Side-chain preferences of a minibinder against a C2H2-type domain-containing protein

The site on this C2H2-type domain-containing protein from Pseudonocardiaceae poses a mixed chemical problem. Tryptophans and small or aliphatic residues lie close to arginines on a mostly helical surface, so a binder must cover nonpolar groups while accommodating charges that are costly to remove from water.

Target sequence: MTRKHVIVPPFRDLDPELELAERLLAQGNPWLDGVVAALPDEPAAADRLNRILAGTGAAPRLRRAGNGWRVVHVTSWPGCGDLVAGASGLAGLVAYGGWRRLKRCAVCAQAFCDRTSGCSRRWCSGHRPHAEPGTSGVH

Starting minibinder, 64 residues: MPTIDEWLADITRSFRPDFKGLSASMIAQFRINAWAQEKKEAGRPPPSPAEIARIREVAREIAA

Folding the sequences together gives this model.
């Protein structure tokens, strides 16, 4: 087996939606946490993510962003705008092969997204141990 | 394709039960939307009246 290349999603292009997803996961959002809880079963996690998007009636809209345009997802459901935006951020991540980046903290089990180039992070931002050698993101 | 009851049990387990602040009708509509989309993607007929009634019954139990 030759060395495996780690796909690095275009995180800048996935923001701010992915950043919102990360914030919701850090806050213990039960909907997005449920998506991560199905992993490593990617089909099951995708079904859960799709249930959020379908259940909230998420719809694509165009939004001007600087000199260009972005597709964003919105809902008319009260209080669900952040959830839909965060869910669409996760959908974007996984479309670039990012399922393996959705992890549980080794210390507290909080779901988080590993943005490191090697997909090697094992702890959420609150529990990163000092100078710890090692890798994460191994399937 | 799961039965409606298997699907309802799975979606209830999938998300930690935090439907606080949602009415029975909102819970039901969320689940009707998701079930209808999954049936459509599987090439199945839209939700039957019996399936819709079952979804609404379970939503009332959750909201109670």
């Amino acid at each position: 087996m030759t060395r495996k290349h780690v796909i690095v999603p275009p995180f800048r292009d996935l923001d701010p939606e992915l950043e919102l997803a990360e914030r919701l996961l850090a806050q213990g959002n039960p909907w997005l946490d449920g998506v991560v809880a199905a992993l490593p079963d990617e089909p099951a996690a995708a079904d859960r993510l799709n249930r959020i998007l379908a259940g909230t009636g998420a719809a694509p809209r165009l939004r001007r962003a600087g000199n260009g345009w972005r597709v964003v997802h919105v809902t008319s459901w009260p209080g669900c705008g952040d959830l839909v935006a965060g869910a669409s951020g996760l959908a974007g991540l996984v479309a670039y092969g990012g399922w393996r980046r959705l992890k549980r903290c080794a210390v507290c089990a909080q779901a988080f997204c590993d943005r490191t180039s090697g997909c090697s992070r094992r702890w959420c931002s609150g529990h990163r141990p000092h100078a710890e050698p090692g890798t994460s993101g191994v399937h | 394709m799961p039965t409606i009851d298997e699907w309802l049990a799975d979606i209830t387990r999938s998300f930690r039960p935090d439907f606080k602040g949602l009415s029975a009708s909102m819970i039901a509509q969320f689940r009707i939307n998701a079930w209808a989309q999954e049936k459509k993607e599987a090439g199945r007929p839209p939700p039957s009246p019996a399936e819709i009634a079952r979804i609404r019954e379970v939503a009332r139990e959750i909201a109670a």

All structures and binding effects described here are computed predictions, not experimental findings. Each variant is made from the template, the best design so far, and compared with it. Residues of the target are labelled as such, and all others belong to the binder.

The starting design meets the site with two helices. Phe15 and Phe19 in helix 1 and Phe30 in helix 2 gather around target Trp31, while Asp10 and Glu38, one from each helix, form salt bridges with target Arg51.

Taken on its own, Asp18→Pro appears to favor predicted binding. Asp18, in helix 1, rests against target Pro30, whereas the proline lies against target Trp31. Replacing a carboxylate with a compact nonpolar ring plausibly suits this uncharged patch. The variant becomes the template.

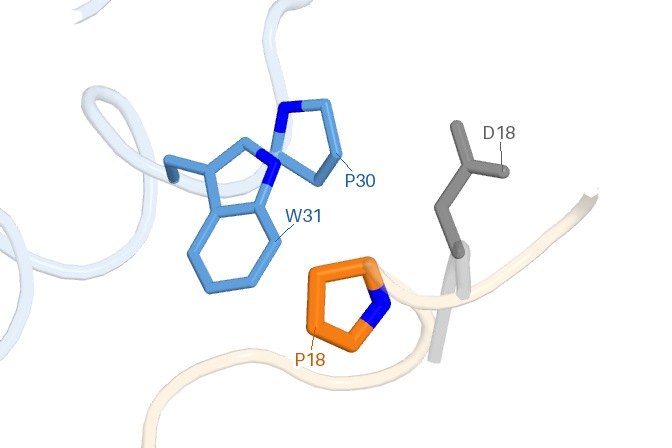
Asp18→Pro beside target Pro30 and Trp31, with the old side chain in gray, the new one in orange and target residues in blue. Here and below, any dashes link polar atoms that lie close in one sampled model; the text goes by what most predictions agree on, which may be fewer bonds.

When Ser14→Tyr is introduced into the template, predicted binding declines. Ser14, in helix 1, touches target Arg48 and hydrogen-bonds to it. Tyrosine keeps the contact but bonds to target Arg51 instead, while Ile11 loses target Arg51 and Phe15 loses target Arg48. The bulky ring may fit poorly between the arginines, and the mutation is dropped.

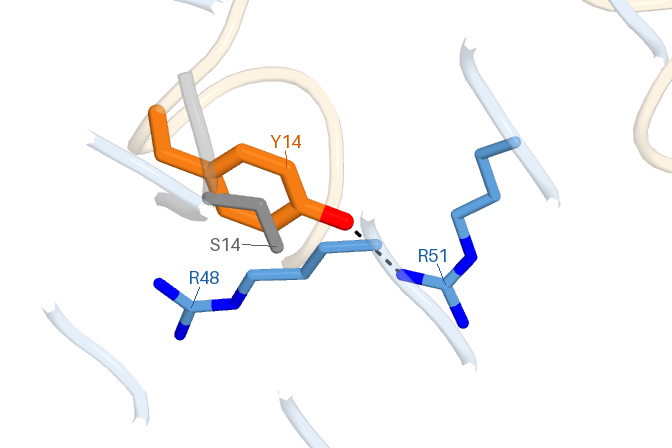
Ser14→Tyr with target Arg48 and Arg51.

Judged against the template, Trp7→Thr + Phe30→Ala confers greatly diminished binding in the model. Trp7, in helix 1, lies against target Arg51, and Phe30 reaches target Trp31, Ile52, Gly55, Thr56 and Trp77. The variant cannot be placed reliably on the target, so its contacts are unknown. Removal of the widely engaged phenyl ring is a likely cause, although the two mutations are not separated. Neither is kept.

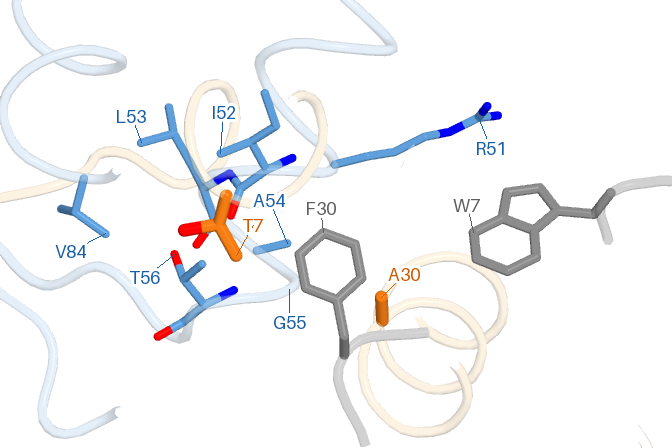
Trp7→Thr + Phe30→Ala laid onto the earlier design's pose, with target Arg51, Ile52, Leu53, Ala54, Gly55, Thr56 and Val84.

The pair Asp10→Thr + Phe30→His seems to hurt predicted binding severely. Threonine lacks the charge with which Asp10 pairs with target Arg51, and histidine brings a smaller, more polar ring to the largely nonpolar surroundings of Phe30. Either change could be responsible, and no dependable bound structure emerges to distinguish them. The template stands.

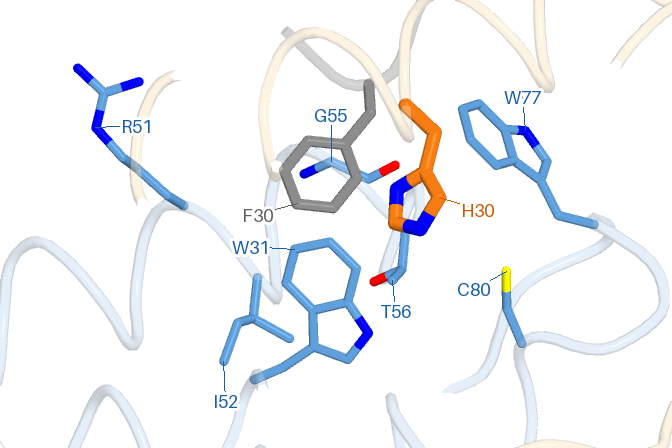
Phe30→His among target Trp31, Arg51, Ile52, Gly55, Thr56, Trp77 and Cys80.

By itself, Asp10→Trp appears to disfavor modelled binding strongly. A large neutral indole cannot reproduce the salt bridge to target Arg51, and the binder's position again becomes uncertain. Position 10 is therefore sensitive even with Phe30 intact, whether through lost charge, added bulk or both. Asp10 is retained.

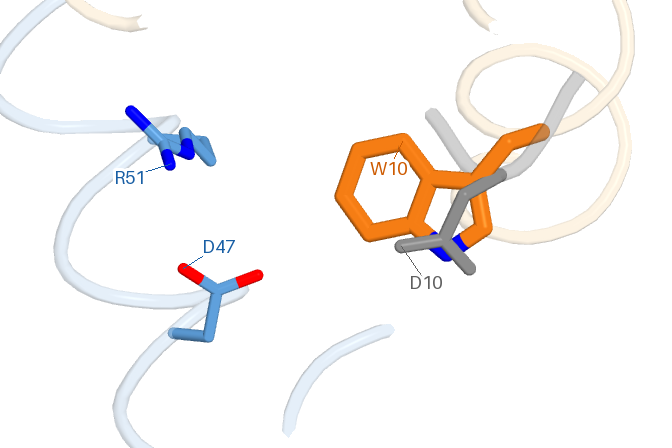
Asp10→Trp near target Asp47 and Arg51.

When Glu38→His enters the template, predicted binding falls sharply. Glu38 both lies along target Arg51 and pairs with its charge, whereas histidine makes no persistent contact with the target. Elsewhere, Asp10 comes close to the like-charged target Asp47, and Pro17 meets target Pro30. The result suggests that the arginine needs an acidic partner from helix 2 as well as from helix 1. Glu38 stays.

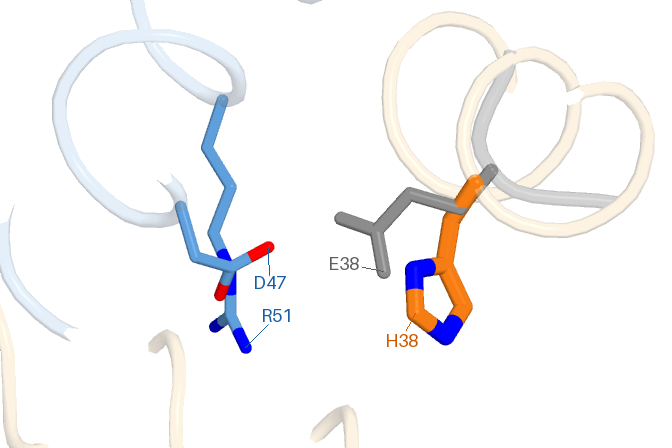
Glu38→His near target Asp47 and Arg51.

Compared with the template, Ala34→Val confers improved predicted binding. Ala34, in helix 2, touches target Arg51, and valine extends that contact to target Ala54, probably filling a small space against the target helix. The gain comes although Trp7 and Glu38 no longer nestle against target Arg51 and Ser14 loses its hydrogen bond to target Arg48. The Glu38 salt bridge survives. Val34 joins Pro18 in the template.

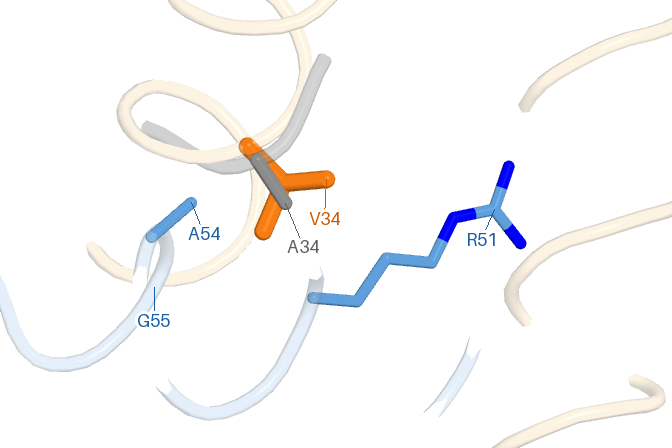
Ala34→Val against target Arg51, Ala54 and Gly55.

The combination Asn33→Met + Glu38→Asp seems to do substantial harm to predicted binding. Asn33, in helix 2, hydrogen-bonds to the backbone of target Gly55. Methionine touches that glycine and target Trp77 but cannot supply the bond. Asp38 still pairs with target Arg51, yet Pro18 loses target Pro30 and Trp31, and Met26 loses target Trp77. The missing bond or the shorter acid may shift the binder across the site. Both mutations are discarded.

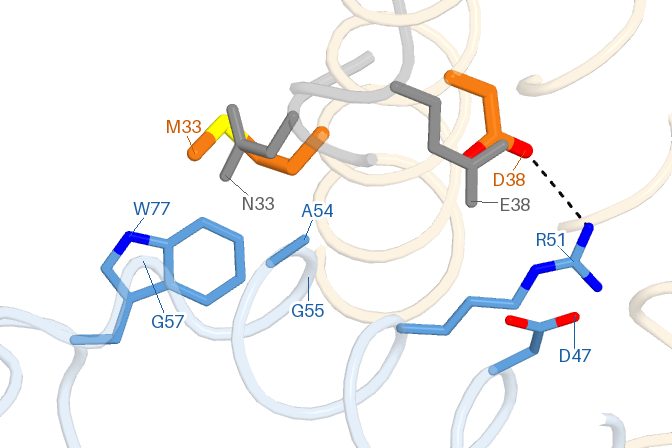
Asn33→Met + Glu38→Asp with target Asp47, Arg51, Ala54, Gly55, Gly57 and Trp77.

Taken together, Ile11→Trp + Glu38→Asp appear to disfavor computed binding strongly. Tryptophan in helix 1 contacts target Arg51 as isoleucine does, but Asp38 only grazes the arginine, and that salt bridge is gone. Phe15 also parts from target Ile52, while Pro17 gains target Trp31. Aspartate, one methylene shorter than glutamate, may reach its partner less dependably, though this variant alone cannot apportion the loss. The template is unchanged.

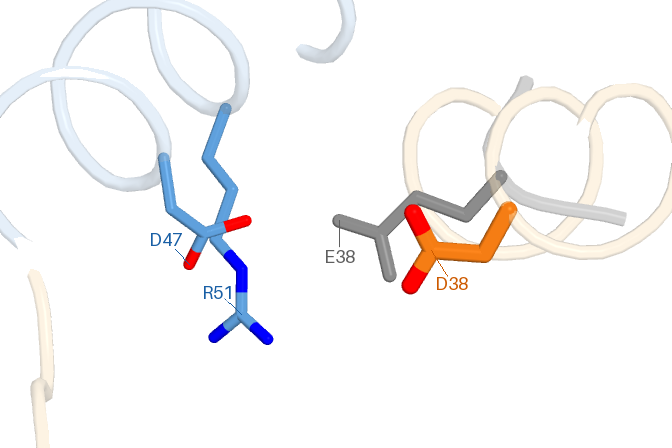
Glu38→Asp near target Asp47 and Arg51.

When Asp10→Glu is introduced, predicted binding declines. Glutamate preserves the salt bridge to target Arg51 and avoids the close approach of Asp10 to target Asp47, which looks favorable locally. However, Ile11 loses target Arg51, the loop residue Leu22 loses target Trp31, and Phe30 loses target Ile52. The longer acid apparently keeps the charge pair at the expense of nonpolar packing, and it is not adopted.

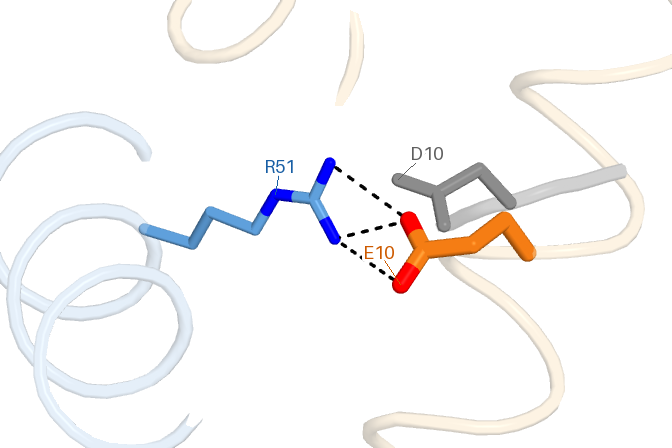
Asp10→Glu beside target Arg51.

Judged against the template, Pro18→Leu + Val34→Trp confers much weaker predicted binding. Pro18 sits against target Pro30 and Trp31, and Val34 against target Arg51 and Ala54. With both enlarged, the model finds no convincing arrangement of the complex. Tryptophan may overfill the space that accepts valine, and leucine gives up the backbone constraint of proline, but their separate effects are unknown. Neither is carried forward.

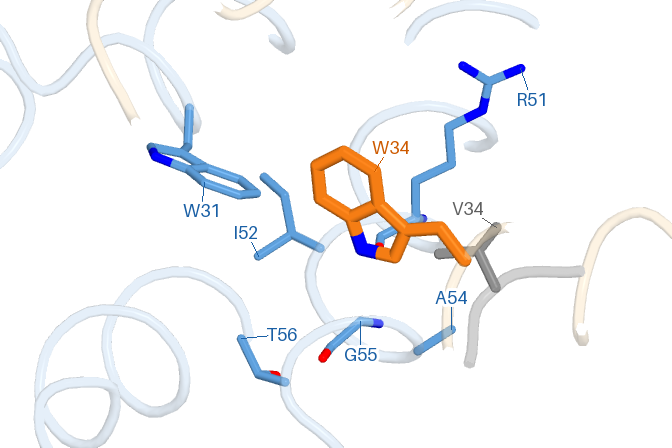
Val34→Trp among target Trp31, Arg51, Ile52, Ala54, Gly55 and Thr56.

Phe15→Tyr seems to hurt modelled binding severely. In the template, Phe15 spans target Trp31, Arg48, Arg51 and Ile52, and tyrosine retains only target Arg48. Leu22 also separates from target Trp31, and Phe30 from target Ile52. A hydroxyl is costly to bury without a hydrogen-bond partner, which may push the ring out of the nonpolar cluster and loosen its neighbors. Phe15 remains.

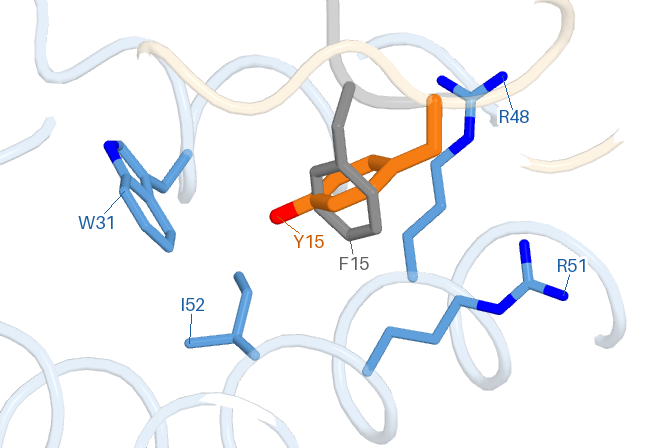
Phe15→Tyr with target Trp31, Arg48, Arg51 and Ile52.

On its own, Phe30→Tyr appears to disfavor predicted binding strongly. The ring still meets target Trp31, Gly55 and Trp77 and adds a hydrogen bond to the backbone of target Arg51, but it loses target Ile52. The new bond seemingly cannot repay the lost packing and the cost of taking a hydroxyl out of water. The template keeps Phe30.

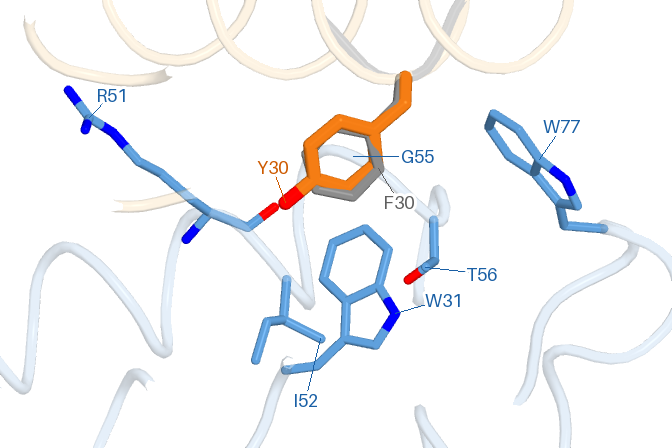
Phe30→Tyr among target Trp31, Arg51, Ile52, Gly55, Thr56 and Trp77.

When Phe30→Ile + Glu38→Gln is introduced into the template, computed binding drops steeply. Isoleucine keeps target Trp31 and Gly55 but trades target Ile52 and Trp77 for target Cys80, and the neutral glutamine merely brushes target Arg51. The wider interface rearranges. Phe15 gains target Gly34, Phe19 target Pro30 and Met26 target Cys80, while Ile11 and Pro18 lose their packing. Loss of the flat ring and loss of the charge could both contribute, and the variant is set aside.

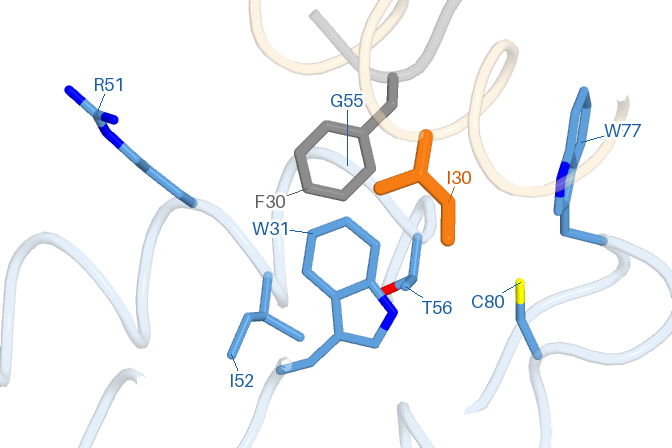
Phe30→Ile among target Trp31, Arg51, Ile52, Gly55, Thr56, Trp77 and Cys80.

Relative to the template, Asp10→Tyr + Glu38→Lys confers greatly diminished predicted binding. Both acids lie near target Asp47, so removing them might relieve some repulsion, but it also removes both salt bridges to target Arg51, which lysine could repel. No reliable placement results, consistent with the attraction to the arginine mattering more. Both acids are kept.

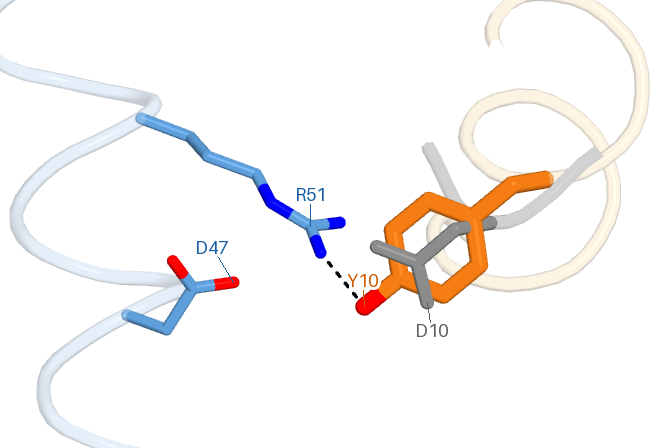
Asp10→Tyr near target Asp47 and Arg51.

Ile11→Trp, now without a second mutation, seems to hurt predicted binding. Either side chain lies against target Arg51, but with tryptophan the Asp10 salt bridge disappears, and Phe15 and Leu22 lose target Trp31. A new hydrogen bond from the Ser14 backbone to target Arg48 apparently does not offset the disturbance. The decline is smaller than for Ile11→Trp + Glu38→Asp, which suggests that shortening Glu38 carries its own cost. Ile11 stays.

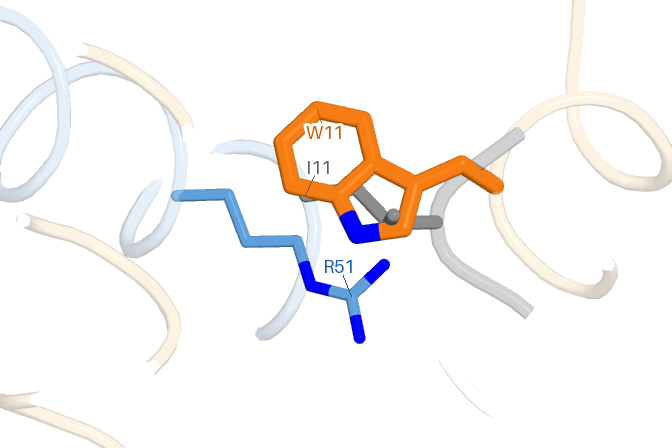
Ile11→Trp beside target Arg51.

Taken as a pair, Ser14→Gln + Arg31→Met appears to favor predicted binding. Ser14 makes only glancing contact with target Arg48 and Arg51 in this template, whereas glutamine rests on the first and hydrogen-bonds to the second. Binder position 31, in helix 2, has no lasting target contact before or after. Ile11 loses target Arg51, and Phe15 loses target Arg48. The same new contacts and neighboring losses accompany the unfavorable Ser14→Tyr, so contacts alone do not explain the gain. The slimmer, flexible glutamine may fit better, or Met31 may act indirectly. Both mutations enter the template.

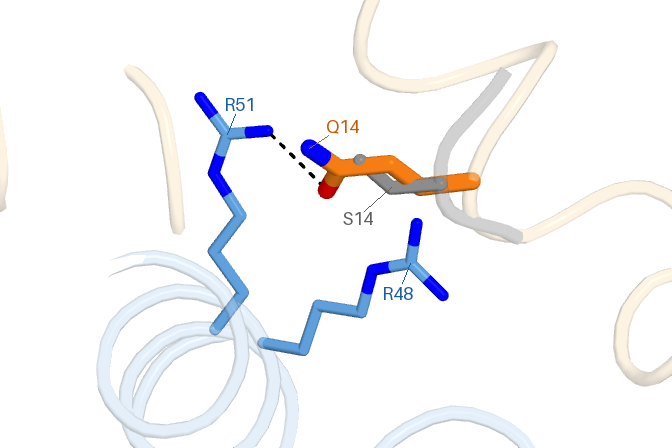
Ser14→Gln with target Arg48 and Arg51.

When Pro17→Leu is introduced, predicted binding holds about steady. Proline and leucine at this helix 1 position both only skim target Pro30, so the side chain probably lies too far toward the rim to matter much. The template keeps Pro17.

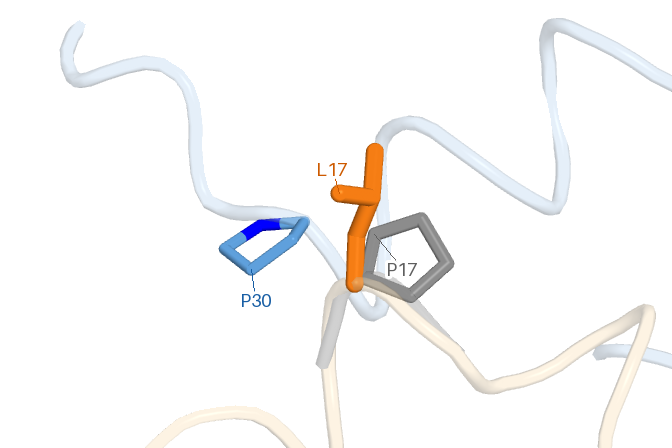
Pro17→Leu beside target Pro30.

The best design overall carries Ser14→Gln + Asp18→Pro + Arg31→Met + Ala34→Val. It is predicted to bind far better than the starting design, and its interface is modelled with confidence.

Final sequence: MPTIDEWLADITRQFRPPFKGLSASMIAQFMINVWAQEKKEAGRPPPSPAEIARIREVAREIAA

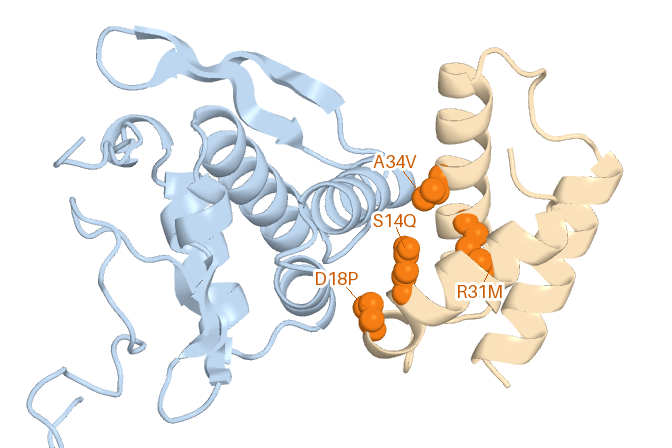
The whole final complex, with the target in pale blue, the binder in pale orange and side chains that differ from the start as orange spheres.

The predictions favor a binder that covers the nonpolar part of this site and holds target Arg51 between two acids. Phenylalanines at positions 15 and 30 share target Trp31 and Ile52, supported by Phe19 and Leu22 on target Trp31 and Met26 on target Trp77. For the acids, length appears to matter along with charge, with aspartate preferred at position 10 and glutamate at position 38.

Around this center, the predictions favor compact nonpolar residues, namely proline at position 18 against target Pro30 and Trp31, and valine at position 34 against target Arg51 and Ala54. The amides Gln14 and Asn33 supply hydrogen bonds to target Arg51 and the backbone of target Gly55, respectively, although neither contribution is isolated. The changes to avoid for predicted binding are hydroxyls on the two central phenylalanines, removal or resizing of either acid, and bulky aromatics at positions 10, 11 and 14, and possibly 34, where they may crowd target Arg51.